Mutating a minibinder against ADP-ribosylation factor-like protein 2-binding protein

The target is ADP-ribosylation factor-like protein 2-binding protein from Polyphaga.

Target sequence: MCKNQSVINCDIVIGYIEEIIMDTTFVEILTSFMEKYWKHFDSDEENKLIYSDIFYSYQETIEKYIEKKLMEKIDNFSMKNFEEELIERRTELDGEIFEILATFSDFLEFKEMFLDYKRMKEGSSIDFSEDLLVKKCAPDTVQ

Starting binder sequence: SMSYEEFRAKYSFEPFVEKLREFRRRYRRGEVRLETREEAELLLALREFERLEAEGMSTEEALRVAHRRYRRRGLRRYLRRRLGLPPLPIFLRQ

This is the structural model for those sequences.
């Protein structure tokens, strides 16, 4: 009984999350994080302990915003219940939400975002072309 | 900047399947030069689809998985552009 309702709710939640992350306010949240912390990041050092603290805060901020917006769109929405359903039902249908959430869970992508922002702030030119950025390498190559 | 409705239309399942099928045909004929980001992304989707089928997944389910990951890459590119950042590099194994 609950499993069928959970599948339908997951599809609806997935659609809303995509809409939320395309929202201008969401972009402003990410930009504010980069503006606040970009100076702490260095490309020529091992990962600093502070990166983990900033990363944790970043993920928490994103989760709170997404939860807030979902509660506005879905009556009686519970992020806790939704997360519990994802853990219980790790099927192909639930895989889509994990792919979306993984966008913000990858530490290396997080670090690259801040380093790119730092390069922009320091006056380096940034190529926004649709030109191919293809690297032919083994998966264990450091970026 | 593209709206969610525009993104949904561009990255919907049926157009993806049509693109992937045409891409596969061109790729098998040696007609793909891998000069654009879209070509690289379609190759990643094709490789994912074929791997999943080879592992025993149904054609429909394998297409759905490949589509979701292709769409996720499109979403990441869109978000980085809105942040004023270059797109992330694509890694292709030979």
């Amino acid at each position: 009984m609950c499993k069928n309702q959970s599948v339908i709710n997951c599809d609806i939640v997935i659609g809303y999350i995509e809409e939320i992350i395309m929202d201008t306010t969401f972009v402003e949240i990410l930009t504010s994080f980069m503006e606040k912390y970009w100076k702490h990041f260095d490309s020529d050092e091992e990962n600093k302990l502070i990166y983990s603290d900033i990363f944790y805060s970043y993920q928490e901020t994103i989760e709170k915003y997404i939860e807030k917006k979902l509660m506005e769109k879905i009556d009686n929405f519970s992020m806790k219940n939704f997360e519990e359903e994802l853990i219980e039902r790790r099927t192909e249908l639930d895989g889509e939400i994990f792919e979306i959430l993984a966008t913000f869970s990858d530490f290396l992508e997080f670090k690259e975002m801040f380093l790119d922002y730092k390069r922009m702030k320091e006056g380096s030119s940034i190529d926004f072309s649709e030109d191919l950025l293809v690297k032919k390498c083994a998966p264990d190559t450091v970026q | 900047s593209m709206s969610y409705e525009e993104f949904r239309a561009k990255y919907s399942f049926e157009p993806f399947v049509e693109k992937l099928r045409e891409f596969r045909r061109r790729y098998r004929r040696g007609e793909v030069r891998l000069e654009t980001r879209e070509e690289a992304e379609l190759l990643l989707a094709l490789r994912e689809f074929e791997r999943l089928e080879a592992e025993g997944m149904s054609t429909e389910e394998a297409l759905r998985v490949a589509h979701r990951r292709y769409r996720r890459r499109g979403l990441r590119r869109y978000l980085r552009r809105r942040l004023g950042l270059p797109p992330l590099p694509i890694f292709l194994r030979q």

All structures here, and all verdicts on whether a mutation strengthens, weakens or maintains binding, come from computation rather than measurement.

Variant 1. Y78A and P86R are made in the starting binder, the first reference (the best design so far). Y78, in helix 4, rests on target M22, and P86, in the tail after that helix, lies against target D116 and I126. The pair is predicted to boost binding and becomes the reference. A78 only grazes target M22, while R86 forms a salt bridge with target D116, despite the like charge of target R119 nearby. Binder R72, R82 and L85 each give up a contact, so the gain is hard to explain or assign to either mutation.

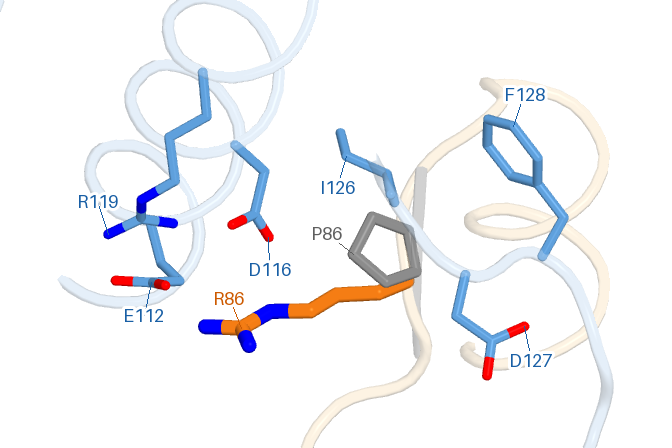
P86R near target D116, R119 and I126, with the old side chain gray, the new one orange and target residues blue. The close-ups each come from a single predicted structure, whose polar contacts are dashed; the discussion ignores those that don't recur across predictions.

Variant 2. R69K changes a helix 4 arginine that brushes target E99, and I90P replaces a tail residue whose backbone hydrogen-bonds to that of target L133. The variant scores below the reference and is dropped. K69 keeps the faint contact, but P90 has no stable partner and the binder shifts. Proline lacks an amide hydrogen and restricts the backbone, so it may spoil an extended shape that isoleucine supports.

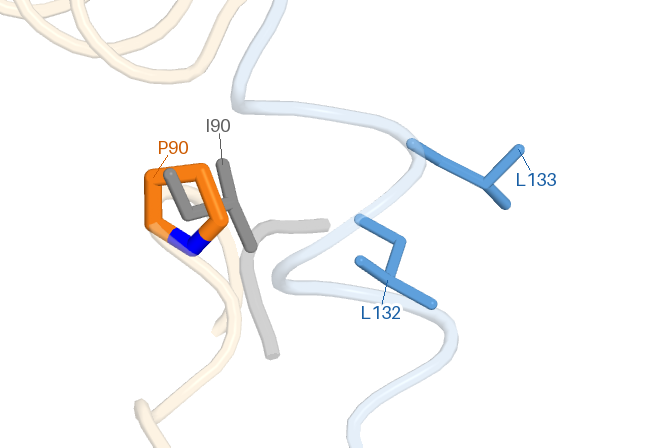
I90P beside target L132 and L133.

Variant 3. F7I, L79R and L85P alter three hydrophobic contacts. F7, in helix 1, touches target M22; L79, in helix 4, sits among target I21, F26, L30 and F104; and tail residue L85 meets target M113, D116 and Y117. This is expected to be a far weaker binder, and the reference stays. No reliable bound arrangement emerges. Putting a charge into the nonpolar pocket around position 79 is a plausible cause, though the other mutations may contribute.

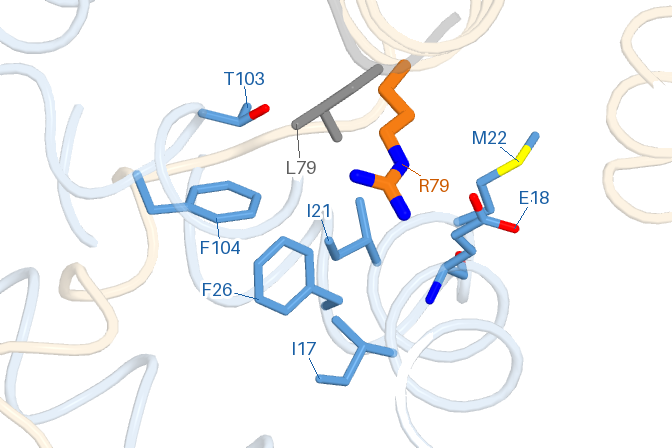
L79R overlaid on the reference pose, among target I21, F26 and F104.

Variant 4. The mutations are R68I, L85Q and Q94M. R68, in helix 4, leans on target E96, L85 covers target M113, D116 and Y117, and the terminal Q94 just reaches target C137. Together they are predicted to be very harmful and are discarded. The binder cannot be placed with confidence. This variant and the previous one both remove L85, hinting that its largely nonpolar patch needs the leucine.

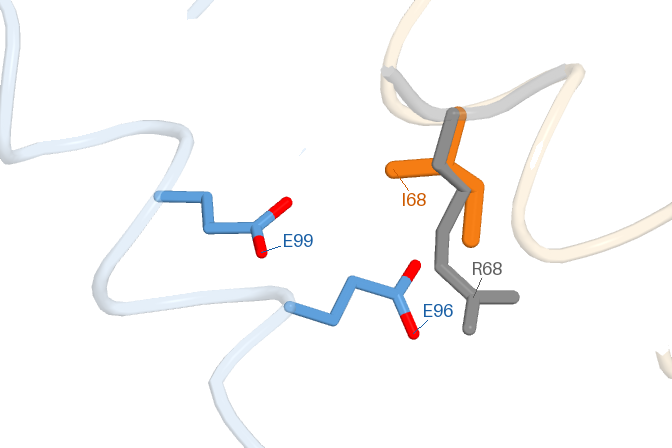
R68I overlaid on the reference pose, near target E96 and E99.

Variant 5. I90K and L92A both fall in the tail, where I90 pairs its backbone with target L133 and L92 lightly touches target V134 and C137. They are predicted to diminish binding, so neither is kept. Both new residues lack lasting contacts, and the binder shifts, with its R86 now against target R119. Lysine can make the same backbone bonds as isoleucine, so the loss suggests that hydrophobic side chains help position the tail for pairing.

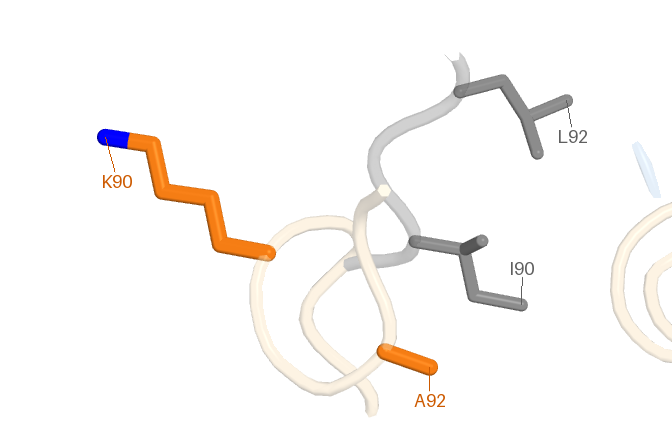
I90K and L92A, with the old binder overlaid on the new pose.

Variant 6. R80K and R81M change neighbors in helix 4. R80 forms a salt bridge with target D116, while R81 has no consistent partner in this reference. The variant scores below the reference and is set aside. K80 retains the bridge and M81 stays unengaged, so the contacts do not explain the drop. Losing a positive charge near an acidic target surface is one possibility.

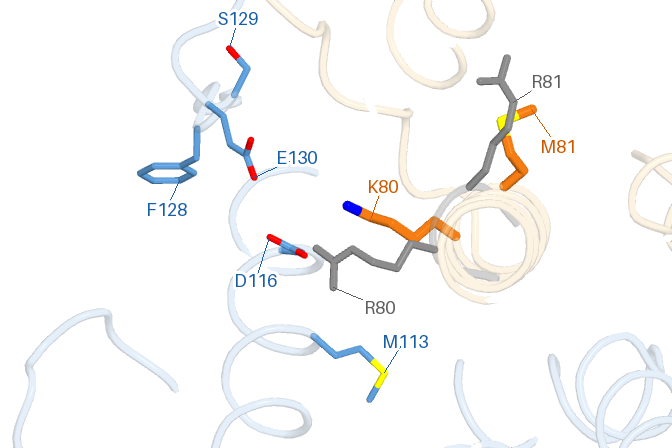
R80K and R81M with target M113, D116 and E130.

Variant 7. R72H comes with R86P, which restores the starting proline. R72, in helix 4, lies against target E99 and hydrogen-bonds to its backbone, while R86 bridges to target D116 close to target R119. The result is expected to be a stronger binder and becomes the reference, now carrying Y78A and R72H. H72 keeps both interactions with target E99 and adds packing against target I100. P86 returns to target D116 and I126, and binder L85 and L88 regain target M34 and E109, respectively. A compact ring at 72 and a better seated tail may both help, but their effects are not separated.

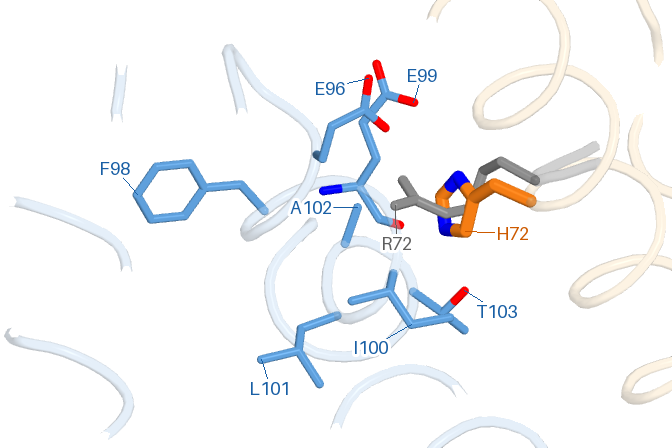
R72H beside target E99, I100 and T103.

Variant 8. R81K, R82S and L88F span the end of helix 4 and the tail. In the new reference, R81 forms a salt bridge with target E130, R82 hydrogen-bonds to the backbone of target M22 and lies across target M22 and V27, and L88 contacts target E109 and E112. The set is predicted to be harmful and is not adopted. K81 loses the bridge, S82 keeps only target V27, and F88 merely skims target D131. Serine is probably too short to reproduce the arginine's hydrogen bond, although all three sites lose something.

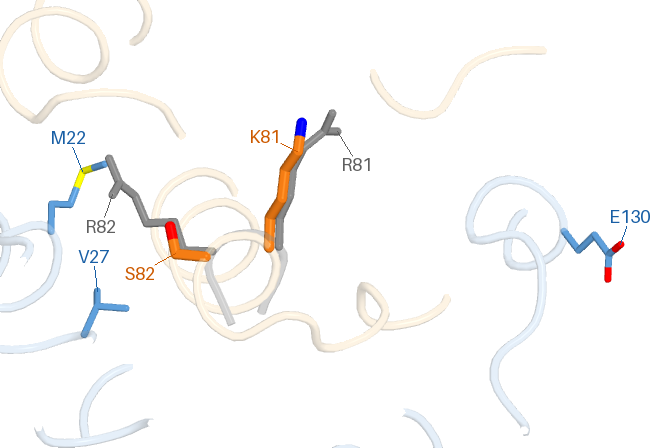
R82S and R81K with target M22, V27 and E130.

Variant 9. R76T and R77K sit in helix 4. R76 rests on target T103 and forms a salt bridge with target E109, whereas R77 hardly reaches target E130. The variant scores far below the reference, which stands. Without a trustworthy model of the complex, the cause is uncertain. R76T is the likelier one, since threonine has neither the charge nor the length for that bridge.

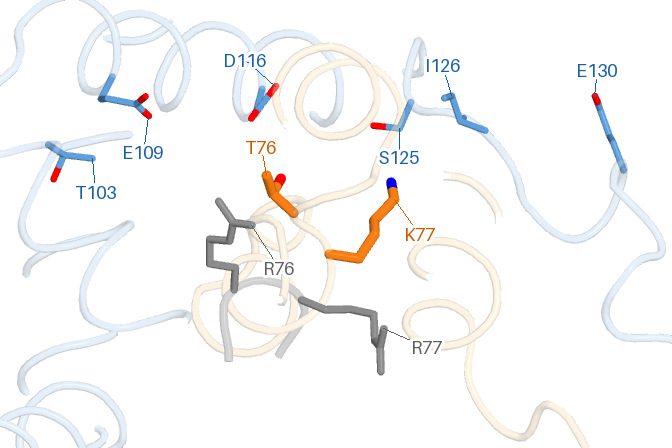
R77K and R76T with target T103, E109 and E130.

Variant 10. P89M and L92F enlarge two tail residues that lie against target L133 and V134, respectively. The pair is predicted to diminish binding sharply and is dropped. Locally, contacts grow: M89 adds target K135, and F92 adds a backbone hydrogen bond with target C137. In helix 4, however, R69 loses its salt bridge to target E99, L75 leaves target I21, and R76 leaves target T103. The bulkier tail may gain its contacts at the expense of the helix's fit.

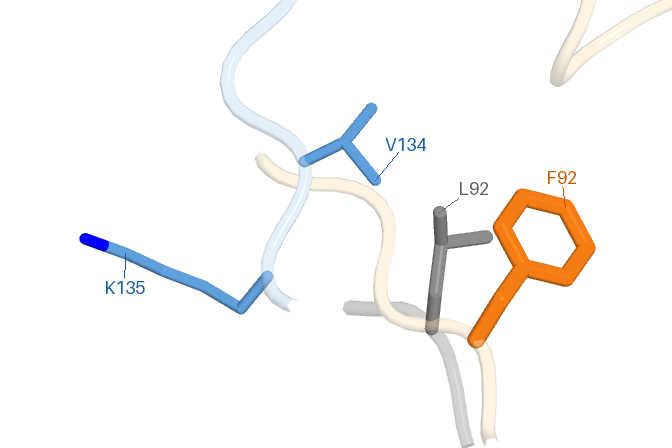
L92F beside target V134 and K135.

Variant 11. R76S, L85Q and L92H introduce polar side chains in helix 4 and the tail. R76 engages target T103 and E109, L85 nestles among target M34, M113, D116 and Y117, and L92 touches target V134. A much weaker binder is expected, and the reference is unchanged. No dependable pose is found. This fits the earlier losses involving positions 76 and 85, without showing which matters more.

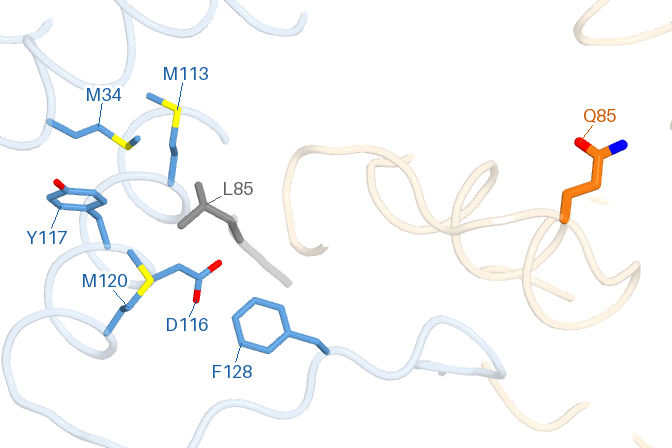
L85Q overlaid on the reference pose, among target M34, M113, D116 and Y117.

Variant 12. H72R restores the starting arginine, and I90A shortens a tail side chain. H72 contacts target E99 and I100, and I90 makes backbone hydrogen bonds with target L133 and K135. The combination is predicted to be harmful and is rejected. R72 gains salt bridges with target E18 and E96, but A90 loses the backbone pairing, and binder R69, R76 and L79 each lose a contact. The new bridges apparently cannot offset these losses, and isoleucine again seems to help organize the tail.

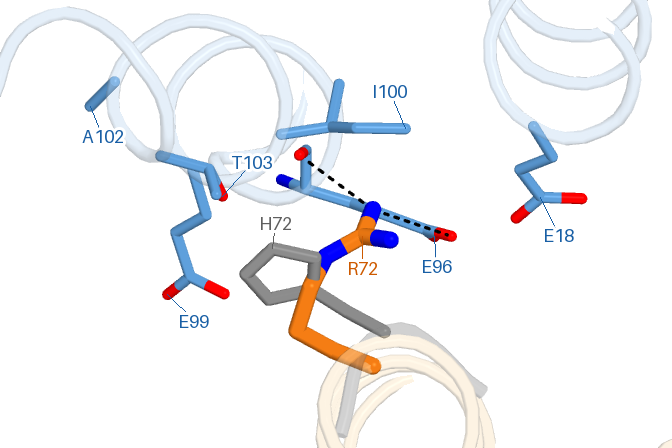
H72R with target E18, E96, E99 and I100.

Variant 13. R71Y replaces a helix 4 arginine that bridges to target E18, and P87A replaces a tail proline in glancing contact with target S129 and L133. The variant scores below the reference and is not kept. Y71 scarcely meets target E18, A87 has no stable contact, and helix 1 loses both the Y4 hydrogen bond to target G15 and the F7 contact with target M22. The salt bridge may help hold this edge of the interface together.

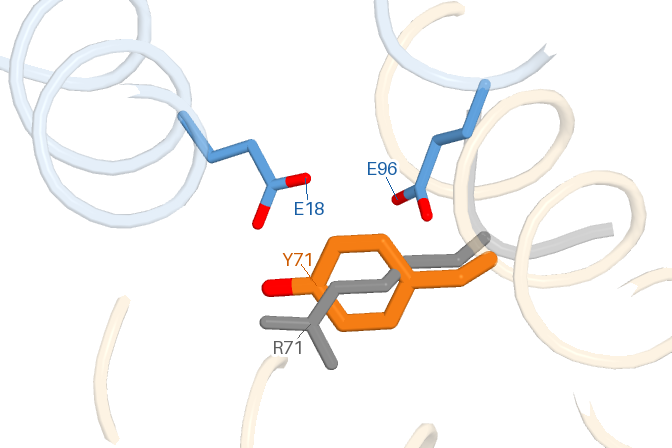
R71Y near target E18 and E96.

Variant 14. The mutations are L79T, P86I and I90L. L79 fills the pocket of target I21, F26, L30 and F104, P86 rests on target D116 and I126, and I90 pairs with target L133 and K135. They are predicted to diminish binding greatly and are discarded. The binder has no convincing placement. Threonine is smaller and more polar than leucine, so, as with arginine in variant 3, a poor match to the pocket is plausible, though the tail mutations may share the blame.

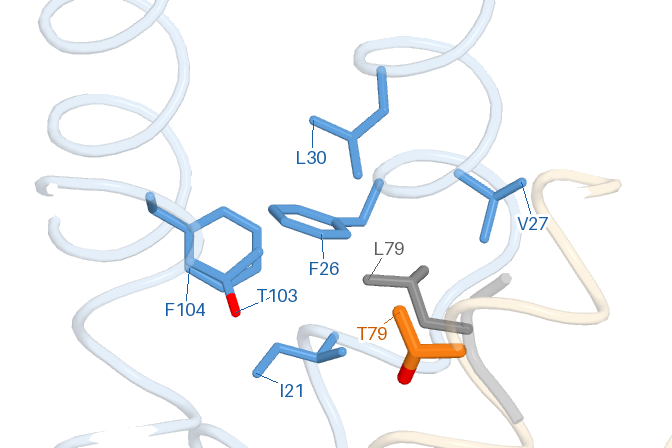
L79T among target I21, F26, L30 and F104.

Variant 15. L85V and R93K each stay within a chemical class. L85 contacts target M34, M113, D116 and Y117, while R93, near the tail's tip, only brushes target C137 and D140. The variant scores far below the reference and is dropped, with no reliable complex to inspect. Since R93 touches so little, suspicion falls on valine, which is shorter than leucine and branches nearer the backbone. Position 85 seems to need shape as well as hydrophobicity.

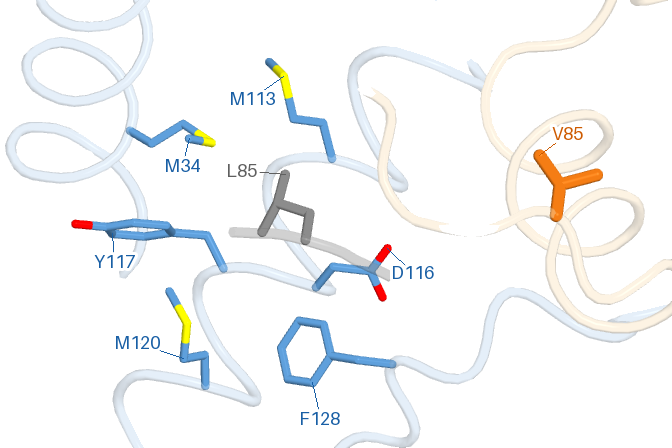
L85V overlaid on the reference pose, among target M34, M113, D116 and Y117.

Variant 16. R69K and L92V shorten two side chains. R69 now lies against target E99 and forms a salt bridge with it, and L92 sits on target V134. The pair is predicted to be very harmful, leaving the reference in place. The bound arrangement is too uncertain to read. Reduced reach at either site could matter, but the old contacts do not explain so large a loss.

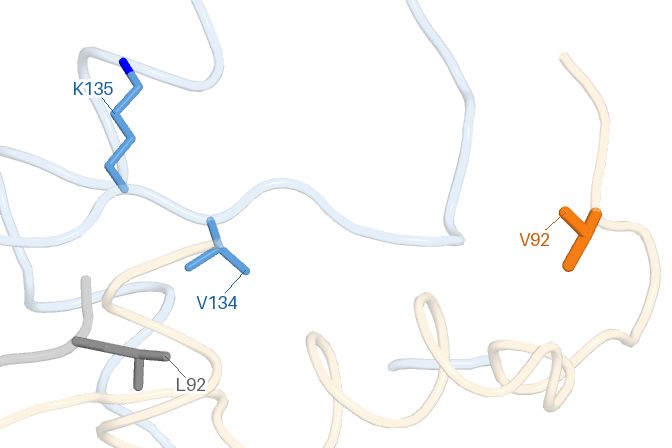
L92V overlaid on the reference pose, beside target V134 and K135.

Variant 17. R37Y in helix 3 joins P89K and L92I in the tail. R37 makes only marginal contact with target E130, D131 and L132, while P89 and L92 rest on target L133 and V134, respectively. The set is predicted to be helpful and becomes the reference. Y37 settles against target E130, K89 keeps target L133, and I92 makes a backbone hydrogen bond with target K135. Tyrosine may offer a broader packing surface, and isoleucine's preference for extended backbones may suit the tail, but no single mutation can be credited.

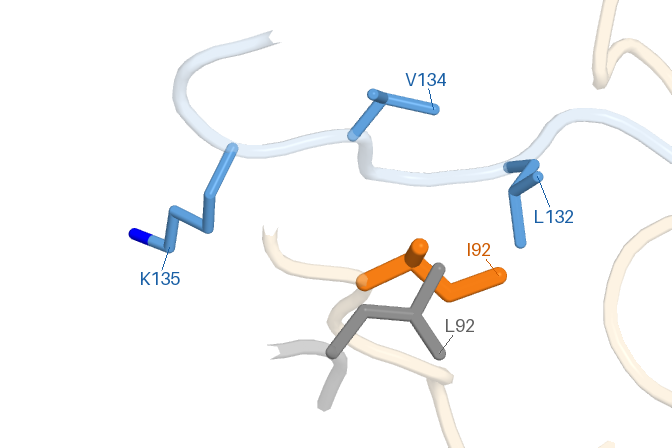
L92I with target L132, V134 and K135.

Variant 17 is the best design overall. It carries R37Y, R72H, Y78A, P89K and L92I, has a confidently modelled interface, and is expected to be a much stronger binder than the start.

Final binder sequence: SMSYEEFRAKYSFEPFVEKLREFRRRYRRGEVRLETYEEAELLLALREFERLEAEGMSTEEALRVAHRRYRHRGLRRALRRRLGLPPLKIFIRQ

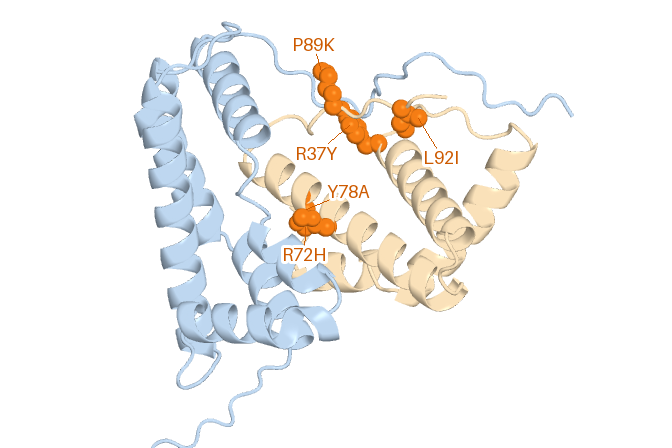
The final complex, with the target pale blue, the binder pale orange and side chains that differ from the start as orange spheres.

The predictions favor an interface carried by helix 4 and the tail, with leucines at two hydrophobic sites: binder L79 against target I21, F26, L30 and F104, and binder L85 against target M34, M113 and Y117. Binder Y4, F7 and L75 cover target M22. Around this core, the favored designs keep R71, R76 and R80 opposite target E18, E109 and D116, respectively, and R82 within reach of the backbone of target M22. Histidine at 72, alanine at 78 and tyrosine at 37 accompany predicted gains, although none is tested alone.

In the tail, the predictions favor proline at 86, isoleucines at 90 and 92, and backbone pairing along target L133 to K135, with lysine accommodated at 89. They argue against charged, polar or shorter replacements for the core leucines, against replacing I90, and against trading away the arginines at 69, 71, 76 and 80 to 82, though that evidence comes from combined mutations. They also disfavor extra tail contacts or salt bridges that come with a looser fit of helix 4.